User: The target is a HEPN domain-containing protein: MQRLKPLPKPARSDAVLAAVFLENATVKAAAAEWAADQGFDNQALHAIAIAIELLLKSYLLNVATDDVWNRANIGHDLAKALHYSAQAGLVPPSRIEWIISHLHPHFQRGGFQREPSRKWPPGFADDAGEVARQLAQTVRLHQRHGHIDSASSPEKTTPR
The starting binder is an antibody Fv: VH: EVQLVESGGGLVQPGGSLRLSCAASGFLLGRVNMNWVRQAPGKGLEWVGQIESETKGSTTHYAESVKGRFTISRDDSKNSLYLQMNSLKTEDTAVYYCARERIFFERGIAYWGQGTTVTVSS VL: DIVMTQTPLSLSVTPGQPASISCKSSQSLLASDGTNDLNWVLQKPGQSPQRLIYEASKRASGVPDRFSGSGSGTDFTLKISRVEAEDVGVYYCMQNYSLPTFGQGTKLEIK

Predicted complex (target, then binder):
Amino acid sequence: MQRLKPLPKPARSDAVLAAVFLENATVKAAAAEWAADQGFDNQALHAIAIAIELLLKSYLLNVATDDVWNRANIGHDLAKALHYSAQAGLVPPSRIEWIISHLHPHFQRGGFQREPSRKWPPGFADDAGEVARQLAQTVRLHQRHGHIDSASSPEKTTPR
Amino acid sequence: EVQLVESGGGLVQPGGSLRLSCAASGFLLGRVNMNWVRQAPGKGLEWVGQIESETKGSTTHYAESVKGRFTISRDDSKNSLYLQMNSLKTEDTAVYYCARERIFFERGIAYWGQGTTVTVSS
Amino acid sequence: DIVMTQTPLSLSVTPGQPASISCKSSQSLLASDGTNDLNWVLQKPGQSPQRLIYEASKRASGVPDRFSGSGSGTDFTLKISRVEAEDVGVYYCMQNYSLPTFGQGTKLEIK
């Protein structure tokens, strides 16, 4: 096993970026379901891998790290993202390690794009989608105390 | 764009049979759970039955009121859902909807067809 | 089967005023992932049903923000902050925790 660098001490956070990553992951998960419904399992699983990365990083950004640290120490490594999130207190969905073990080898190096006709275990896109949904709900519970767009904010109607 | 178009409704005598069809576009019927829901004149919505996705074994489930008389099937080559209704009763008079369930995200019945009318009368 | 009970069954509201509809289930709709498998559906006159709310509190795409859902477990509420003329129709709660079942419906009319 490779040694991993410790999480930052003191803990860092970026609640604004954490909220952005959660929203982007939700959009990716919806796109994945659409692709799976078309029979495009490889494209669905690619989108699910992106969603899982964003969700794990969203958790870390809320409780432990910042984006600079995540880029330097995690990159697109789903296994590292899960490891650090668990170390920071995340209780992940029970099947997430199995899902990540199948997605990780293809995610880092564009394997999804290079082999679009790849065969997957029967029902794997469904299983991965359910795990991503469970992860999103868990991550969202931690967002409730740190998000910036609360109901108590003044009305912001000015367009950008 | 998801579309569901029911057809095959009509007038039928008690004890008769009728087959409803639901043509789907914009998705593969075998990838999702599909439901039949009916609405008797002046009444609320009543679930009739479900066929599960292909990856869940295409298992069918029925409301007690129709069990043994109605059969749900799917033809993947035509992307069509069917409801075979046998031994029809006057209580089966309703508008019949096919409805698509989302199972991963945004769970629940998200898409409804326009409905087809079945009248069971002597 | 999970029994869904709505109150009131009929509602007459002055335009611009709030409306509230209650839905109770015979058993908890709280899934193992912490979400409630409760939907709100609107059937406008002469139209097919359309989804308003999923997972108890989340608005479906294109649904105005004057609609909000709340509740957990067995007790759920749909609120309309300001009723408009296009809101007339019959509102159903529906559970998808198991095989779907519907409430009786609540007919919303404008005074």
């Amino acid at each position: 096993m490779q040694r991993l660098k410790p999480l930052p001490k003191p803990a860092r956070s970026d609640a604004v970026l954490a909220a952005v990553f959660l929203e982007n992951a939700t959009v990716k998960a919806a796109a994945a379901e659409w692709a799976a419904d078309q029979g495009f399992d490889n494209q669905a699983l690619h989108a699910i891998a992106i969603a899982i990365e964003l969700l794990l990083k969203s958790y870390l950004l809320n409780v432990a790290t910042d984006d600079v640290w995540n880029r330097a120490n995690i990159g697109h490594d789903l296994a590292k993202a899960l490891h650090y999130s668990a170390q920071a207190g995340l209780v992940p969905p029970s099947r997430i390690e199995w899902i990540i073990s199948h997605l990780h080898p293809h995610f880092q190096r564009g394997g999804f794009q290079r082999e679009p006709s790849r065969k997957w275990p029967p029902g794997f896109a469904d299983d991965a989608g359910e795990v991503a949904r469970q992860l999103a709900q868990t991550v969202r519970l931690h967002q409730r105390h740190g998000h910036i767009d609360s109901a108590s904010s003044p009305e912001k109607t000015t367009p950008r | 764009e998801v579309q569901l178009v029911e057809s095959g409704g009509g007038l039928v005598q008690p004890g008769g049979s009728l087959r409803l069809s639901c043509a789907a576009s914009g998705f593969l019927l075998g990838r999702v759970n599909m439901n039949w829901v009916r609405q008797a004149p002046g009444k609320g919505l009543e679930w009739v039955g479900q066929i599960e996705s292909e990856t869940k074994g295409s298992t069918t489930h029925y409301a007690e009121s129709v069990k043994g008389r109605f059969t749900i099937s799917r033809d993947d080559s035509k992307n069509s859902l069917y409801l075979q209704m046998n031994s029809l009763k006057t209580e089966d008079t309703a508008v019949y909807y096919c409805a698509r369930e989302r199972i991963f995200f945004e769970r629940g019945i998200a898409y409804w067809g326009q409905g087809t009318t079945v009248t069971v009368s002597s | 089967d999970i029994v869904m009970t709505q109150t009131p069954l009929s509602l007459s509201v002055t335009p611009g005023q709030p409306a509230s509809i209650s839905c109770k289930s015979s058993q908890s709709l709280l899934a193992s992932d912490g979400t409630n498998d409760l939907n709100w559906v609107l059937q406008k006159p002469g139209q097919s049903p359309q989804r308003l709310i999923y997972e108890a509190s989340k608005r479906a795409s294109g649904v105005p923000d004057r609609f909000s859902g709340s509740g957990s477990g067995t007790d759920f509420t749909l609120k309309i902050s300001r009723v408009e003329a296009e809101d007339v129709g019959v509102y159903y709660c529906m559970q998808n925790y198991s095989l779907p079942t519907f409430g009786q419906g609540t007919k919303l009319e404008i005074k």
Where do they meet?

Advisor: On a mostly helical surface. The heavy-chain loops face the target's acidic Glu33, Asp37, Asp41, Asp126 and Glu130, while the light-chain loops face its Arg133, Gln137 and Arg140. Numbering is sequential along each chain, with no antibody scheme. The structures and binding effects, however plausible, are only predictions.

User: The first step is heavy-chain L28T, in CDR-H1. Leu28 makes a backbone-to-backbone hydrogen bond with target Asp37 and rests against Gln38. Can the variant be expected to out-bind the start?

Advisor: No, it falls far short, so the start remains the incumbent. No reliable bound structure emerges, leaving the cause uncertain. Threonine may be too short and polar to cover target Gln38.

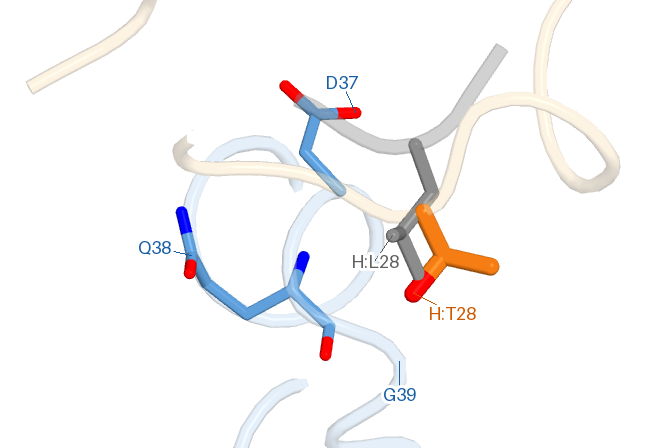
Heavy-chain L28T, with the old side chain gray, the new one orange, and target Asp37, Gln38 and Gly39 blue. In every panel, a dashed line is a polar contact in that particular model; some don't hold up in repeat predictions, and the text doesn't count them.

User: Nearby, the backbone of heavy-chain Gly26 hydrogen-bonds to target Gln38. Would predicted binding be better or worse after G26Y?

Advisor: Far worse, and the variant cannot be placed with confidence. Glycine allows backbone angles that tyrosine disfavors, so the substitution may distort the loop.

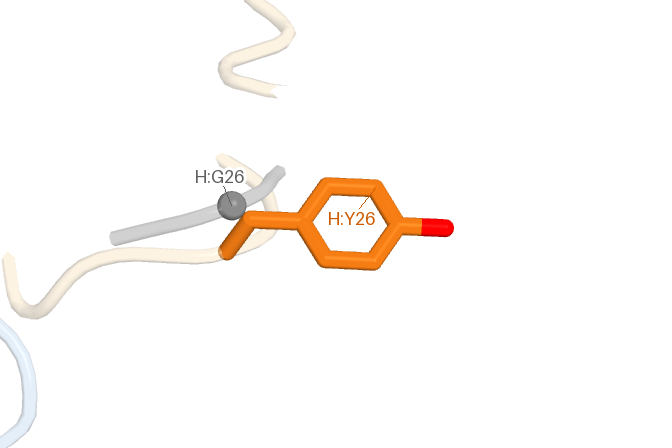
Heavy-chain G26Y, with no target residue close enough to draw.

User: In CDR-H3, Arg102 lies against target Glu33 and forms a salt bridge with it. Heavy-chain Arg107 bridges to target Glu130 and touches the like-charged Arg133. Is heavy-chain R102F+R107P neutral for binding?

Advisor: No, it is predicted to be very detrimental, with no dependable pose. Giving up the salt bridges could matter, as could reshaping the loop, but neither substitution can be blamed individually.

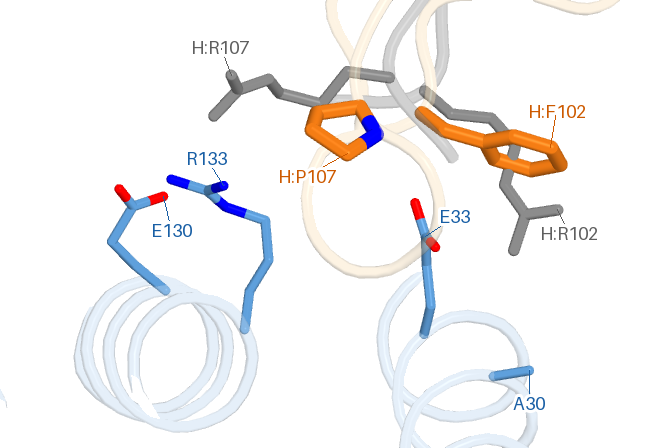
Heavy-chain R102F+R107P with target Ala30, Glu33, Glu130 and Arg133.

User: Heavy-chain R107Y changes only the arginine beside target Glu130 and Arg133. Can it out-bind the incumbent?

Advisor: No, it falls far short in the prediction, and its contacts cannot be trusted. Perhaps a bulky ring fits poorly here and offers nothing in return for the lost salt bridge.

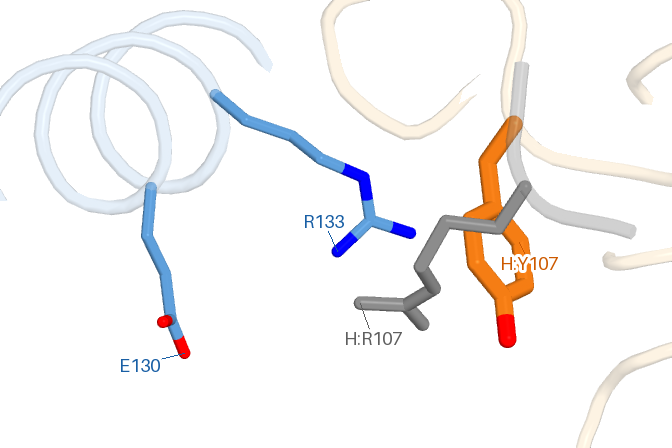
Heavy-chain R107Y with target Glu130 and Arg133.

User: In CDR-H1, Phe27 grazes target Asp37 and Gln38. Heavy-chain Arg31 bridges to target Asp41, hydrogen-bonds to the Ala36 backbone and touches Asp37 and Gly39. Would binding be better or worse after heavy-chain F27L+R31Q?

Advisor: Far worse, as modelled, and no convincing complex forms. Neutral glutamine cannot keep the salt bridge, which is a plausible cause, though F27L may contribute.

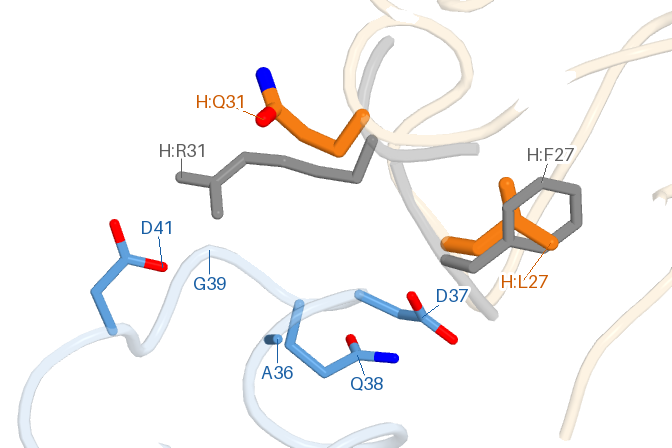
Heavy-chain F27L+R31Q laid onto the earlier design's pose, with target Ala36, Asp37, Gln38, Gly39 and Asp41.

User: Light-chain Asp37, in CDR-L1, has no lasting contact with the target. Is D37W a neutral change?

Advisor: No, it brings a large predicted benefit and becomes the incumbent. The tryptophan lies against target Arg133, and the pose shifts. Heavy-chain Phe104 now reaches target Ile48, and heavy-chain Phe105 reaches target Ala132 and Ala136, although their respective backbone hydrogen bonds to Arg133 and Glu33 go. Heavy-chain Arg107 also stops leaning on target Arg133. A broad aromatic face suits arginine's flat, positive group, which probably underlies the gain.

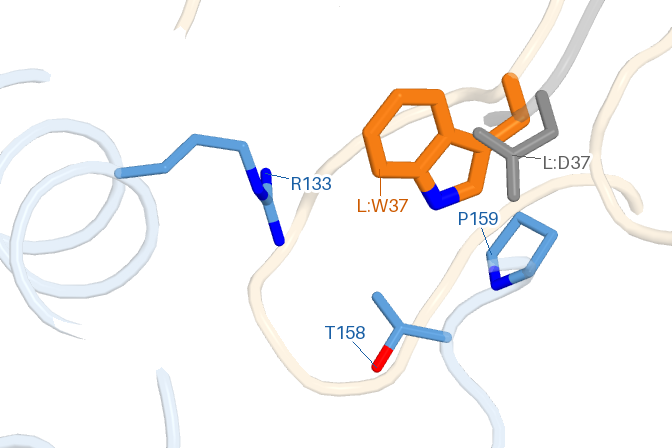
Light-chain D37W with target Arg133, Thr158 and Pro159.

User: Light-chain W37P replaces that ring on target Arg133 with proline. Can it out-bind the incumbent?

Advisor: No, its computed binding falls short. Proline makes no steady target contact, and heavy-chain Arg107 settles back against target Arg133. Light-chain Thr35 loses its hydrogen bond to that target arginine and touches Gln137. This supports a role for the ring, and tryptophan stays.

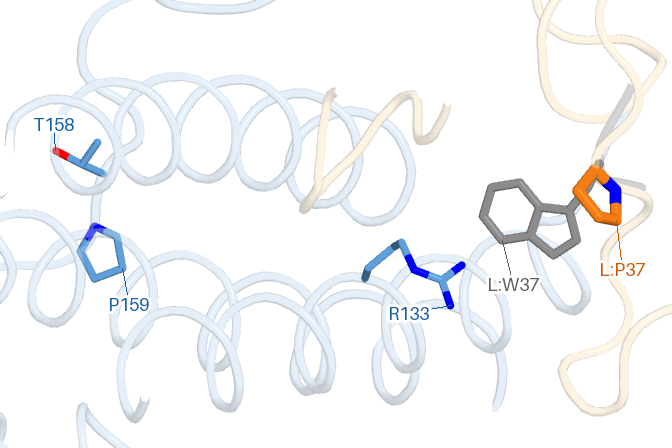
Light-chain W37P with target Arg133, Thr158 and Pro159.

User: Heavy-chain Leu28 now touches target Asp37 and Gln38, still with its backbone bond to Asp37. Would binding be better or worse after L28I?

Advisor: Neither, it is expected to be similar, so leucine stays. Isoleucine keeps the backbone bond and the Gln38 contact, losing the packing against Asp37. Given threonine's result on the starting design, the position seems to prefer a sizeable nonpolar side chain.

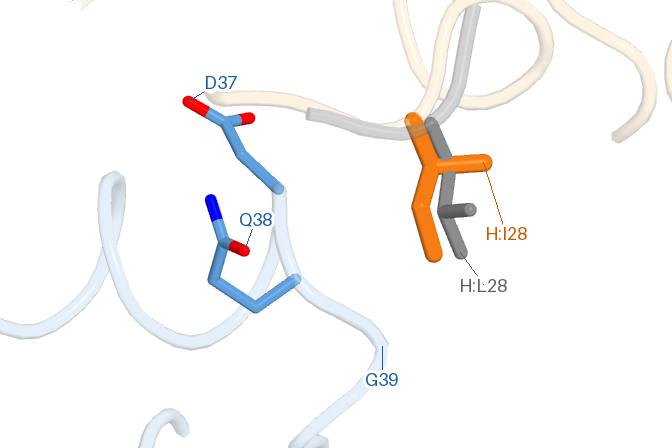
Heavy-chain L28I with target Asp37, Gln38 and Gly39.

User: Heavy-chain Arg107 still bridges to target Glu130 near Arg133, and light-chain Lys58, in CDR-L2, sits near the like-charged target Arg140. Is heavy-chain R107P + light-chain K58L neutral?

Advisor: No, it is predicted to be beneficial, and both substitutions carry forward. In a shifted pose, proline rests on target Arg133 and leucine brushes Arg140. Heavy-chain Phe27, Ile103 and Phe105 gain contacts with target Asp37, Asp126 and Ala30, respectively. Heavy-chain Thr55 loses its hydrogen bond to target Asp126, and some packing on target Glu33 and Ala132 goes too.

Removing positive charges near the target's arginines may outweigh the lost salt bridge, but neither substitution is isolated. R107P fares badly alongside R102F on the starting design, so its company appears to matter.

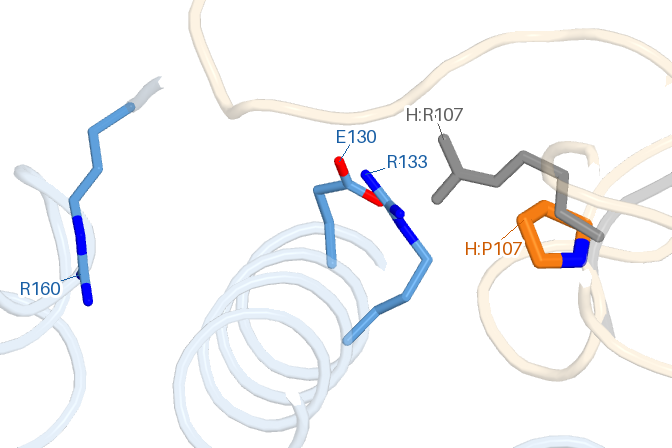
Heavy-chain R107P with target Glu130, Arg133 and Arg160.

User: Heavy-chain Arg102 bridges to target Glu33. Its neighbour Ile103 bonds to that glutamate through its backbone and touches both it and target Asp126. Can heavy-chain R102N+I103R out-bind the incumbent?

Advisor: Yes, the prediction says it can, making it the new incumbent. Heavy-chain Asn102 rests against target Glu33. Heavy-chain Arg103 keeps the backbone bond, adds a hydrogen bond to target Glu33's backbone, touches Ala36 and forms salt bridges with Glu33, Asp37 and Asp126. Heavy-chain Arg31 and Phe105 lose contact with target Asp37 and Thr26, respectively. The positive charge seems better placed among the acids, though the credit belongs to the pair.

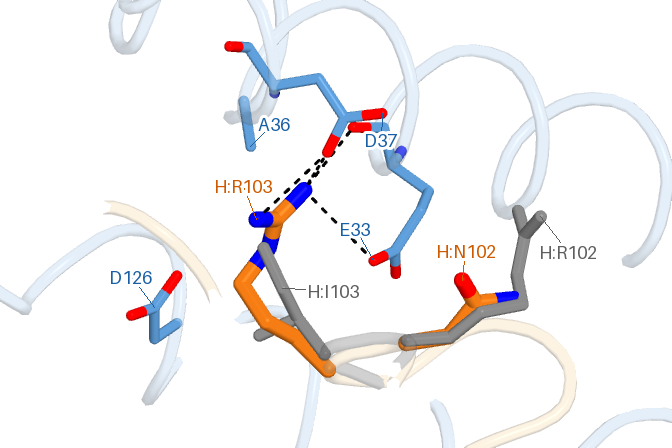
Heavy-chain R102N+I103R with target Glu33, Ala36, Asp37 and Asp126.

User: Heavy-chain Phe104 covers target Ala32, Glu33 and Gly129, with a backbone bond to Glu33. Light-chain Glu55, in CDR-L2, bridges to target Arg133 and Arg140. Would binding be better or worse after heavy-chain F104V + light-chain E55D?

Advisor: Far worse, by the prediction. The pose shifts, with valine keeping the backbone bond and touching target Ala29 and Gly129. Aspartate hydrogen-bonds to target Gln137 in place of the salt bridges. Heavy-chain Arg31 and Arg103 also lose packing on target Gly39 and Asp37, respectively. Both replacements may simply be too short, but their shares cannot be separated.

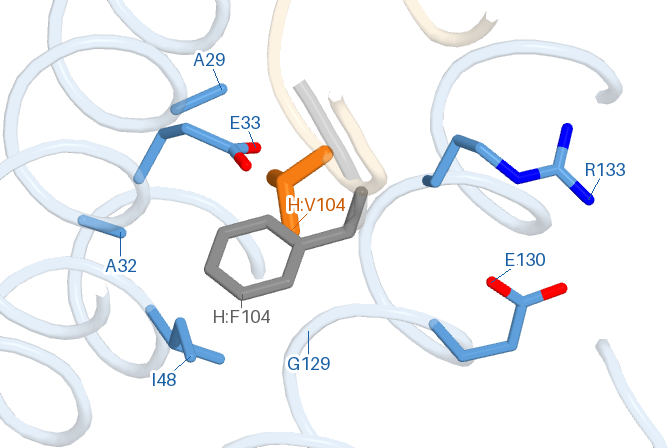
Heavy-chain F104V with target Ala29, Ala32, Glu33, Ile48 and Gly129.

User: Light-chain Tyr54 is a framework residue with no consistent target contact. Is Y54F neutral as far as binding goes?

Advisor: Yes, about neutral as modelled, so the incumbent stands. Phenylalanine also makes no steady contact, suggesting that the hydroxyl adds little.

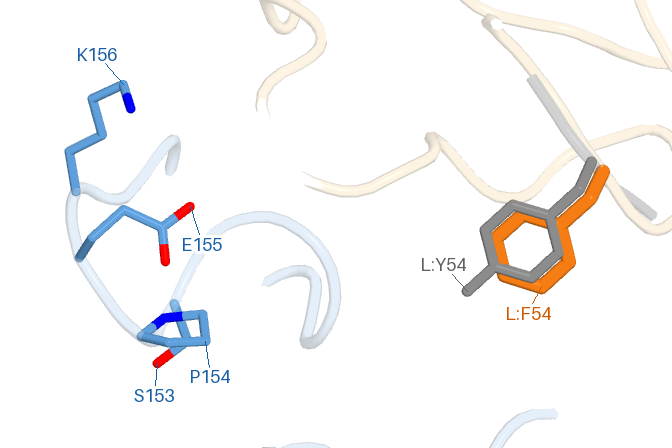
Light-chain Y54F with target Ser153, Pro154, Glu155 and Lys156.

User: Light-chain Gly34, in CDR-L1, hydrogen-bonds through its backbone to target Gln137. Can G34A out-bind the incumbent?

Advisor: No, the prediction is roughly a tie, and glycine stays. Alanine makes the same bond, and its methyl group seems tolerated without adding anything.

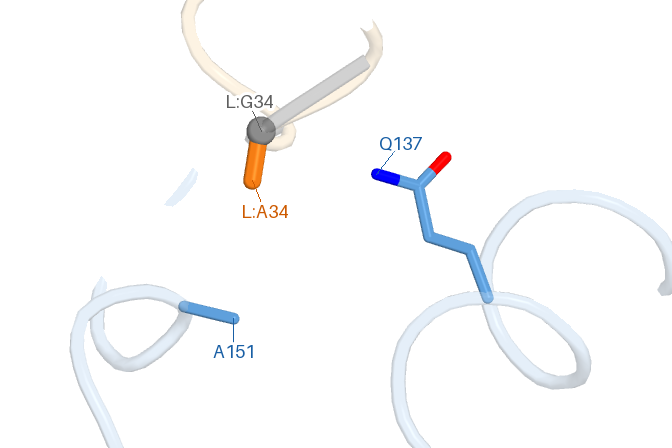
Light-chain G34A with target Gln137 and Ala151.

User: Heavy-chain Thr55, in CDR-H2, touches target Pro122 and Gly123 and, in the incumbent, again hydrogen-bonds to Asp126. Light-chain Trp37 lies on target Arg133. Would binding be better or worse after heavy-chain T55S + light-chain W37F?

Advisor: Worse, the prediction suggests. Serine keeps the hydrogen bond but loses the packing, and phenylalanine only skims target Arg133 and Thr158. As the pose shifts, heavy-chain Phe104 gains target Ala36, Ile48 and Ala125, while heavy-chain Arg103 loses its bond to target Glu33's backbone and its packing on Asp37. Reduced coverage by either smaller side chain could be responsible.

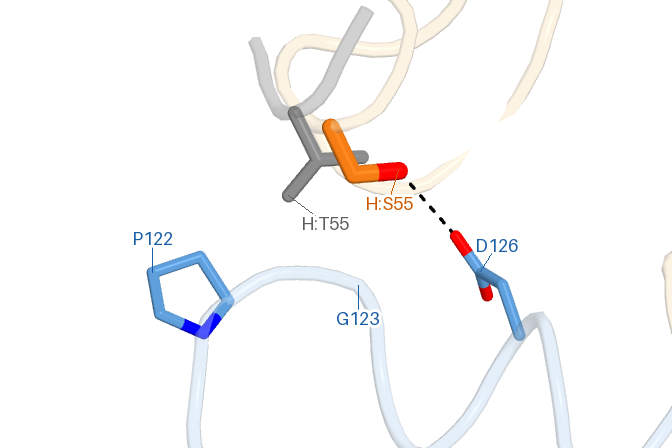
Heavy-chain T55S with target Pro122, Gly123 and Asp126.

User: Heavy-chain Phe105 spans target Ala29, Ala30 and Glu33, with a backbone bond to Glu33. Is F105V neutral?

Advisor: No, it is computed to be detrimental. Valine keeps the bond but packs against Ala29 alone. The target's small alanines probably leave a shallow patch that a ring covers better.

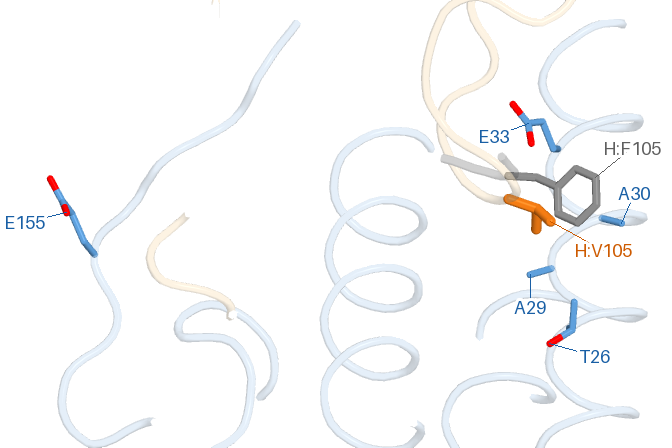
Heavy-chain F105V with target Thr26, Ala29, Ala30 and Glu33.

User: Which design comes out best overall?

Advisor: The one with heavy-chain R102N+I103R+R107P and light-chain D37W+K58L. It is predicted to bind far better than the start, with a confidently modelled interface.

Its sequence is: VH: EVQLVESGGGLVQPGGSLRLSCAASGFLLGRVNMNWVRQAPGKGLEWVGQIESETKGSTTHYAESVKGRFTISRDDSKNSLYLQMNSLKTEDTAVYYCARENRFFEPGIAYWGQGTTVTVSS VL: DIVMTQTPLSLSVTPGQPASISCKSSQSLLASDGTNWLNWVLQKPGQSPQRLIYEASLRASGVPDRFSGSGSGTDFTLKISRVEAEDVGVYYCMQNYSLPTFGQGTKLEIK

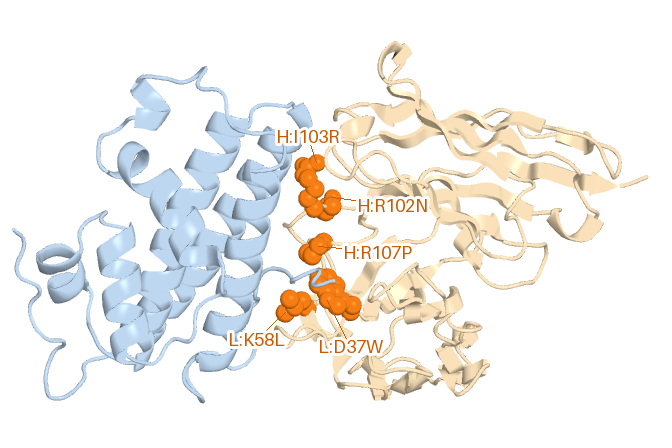
The final complex, with the target pale blue, the binder pale orange and side chains that differ from the start as orange spheres.

User: What does this target want from a binder?

Advisor: The predictions favor arginines at heavy-chain 31, 100 and 103, facing the acidic patch of target Glu33, Asp37, Asp41 and Asp126. They favor phenylalanines at heavy-chain 104 and 105 over the small helix residues, with glycine at heavy-chain 26 and leucine or isoleucine at 28 beside target Gln38.

Around target Arg133 and Arg140, they favor tryptophan at light-chain 37, glutamate at light-chain 55, and uncharged proline and leucine at heavy-chain 107 and light-chain 58. Several of these preferences rest on paired substitutions, and that for heavy-chain Arg100 on contacts alone.

They disfavor tyrosine at heavy-chain 26 or 107, threonine at heavy-chain 28, smaller replacements for the interface rings and, more tentatively, positive charge beside the target's arginines.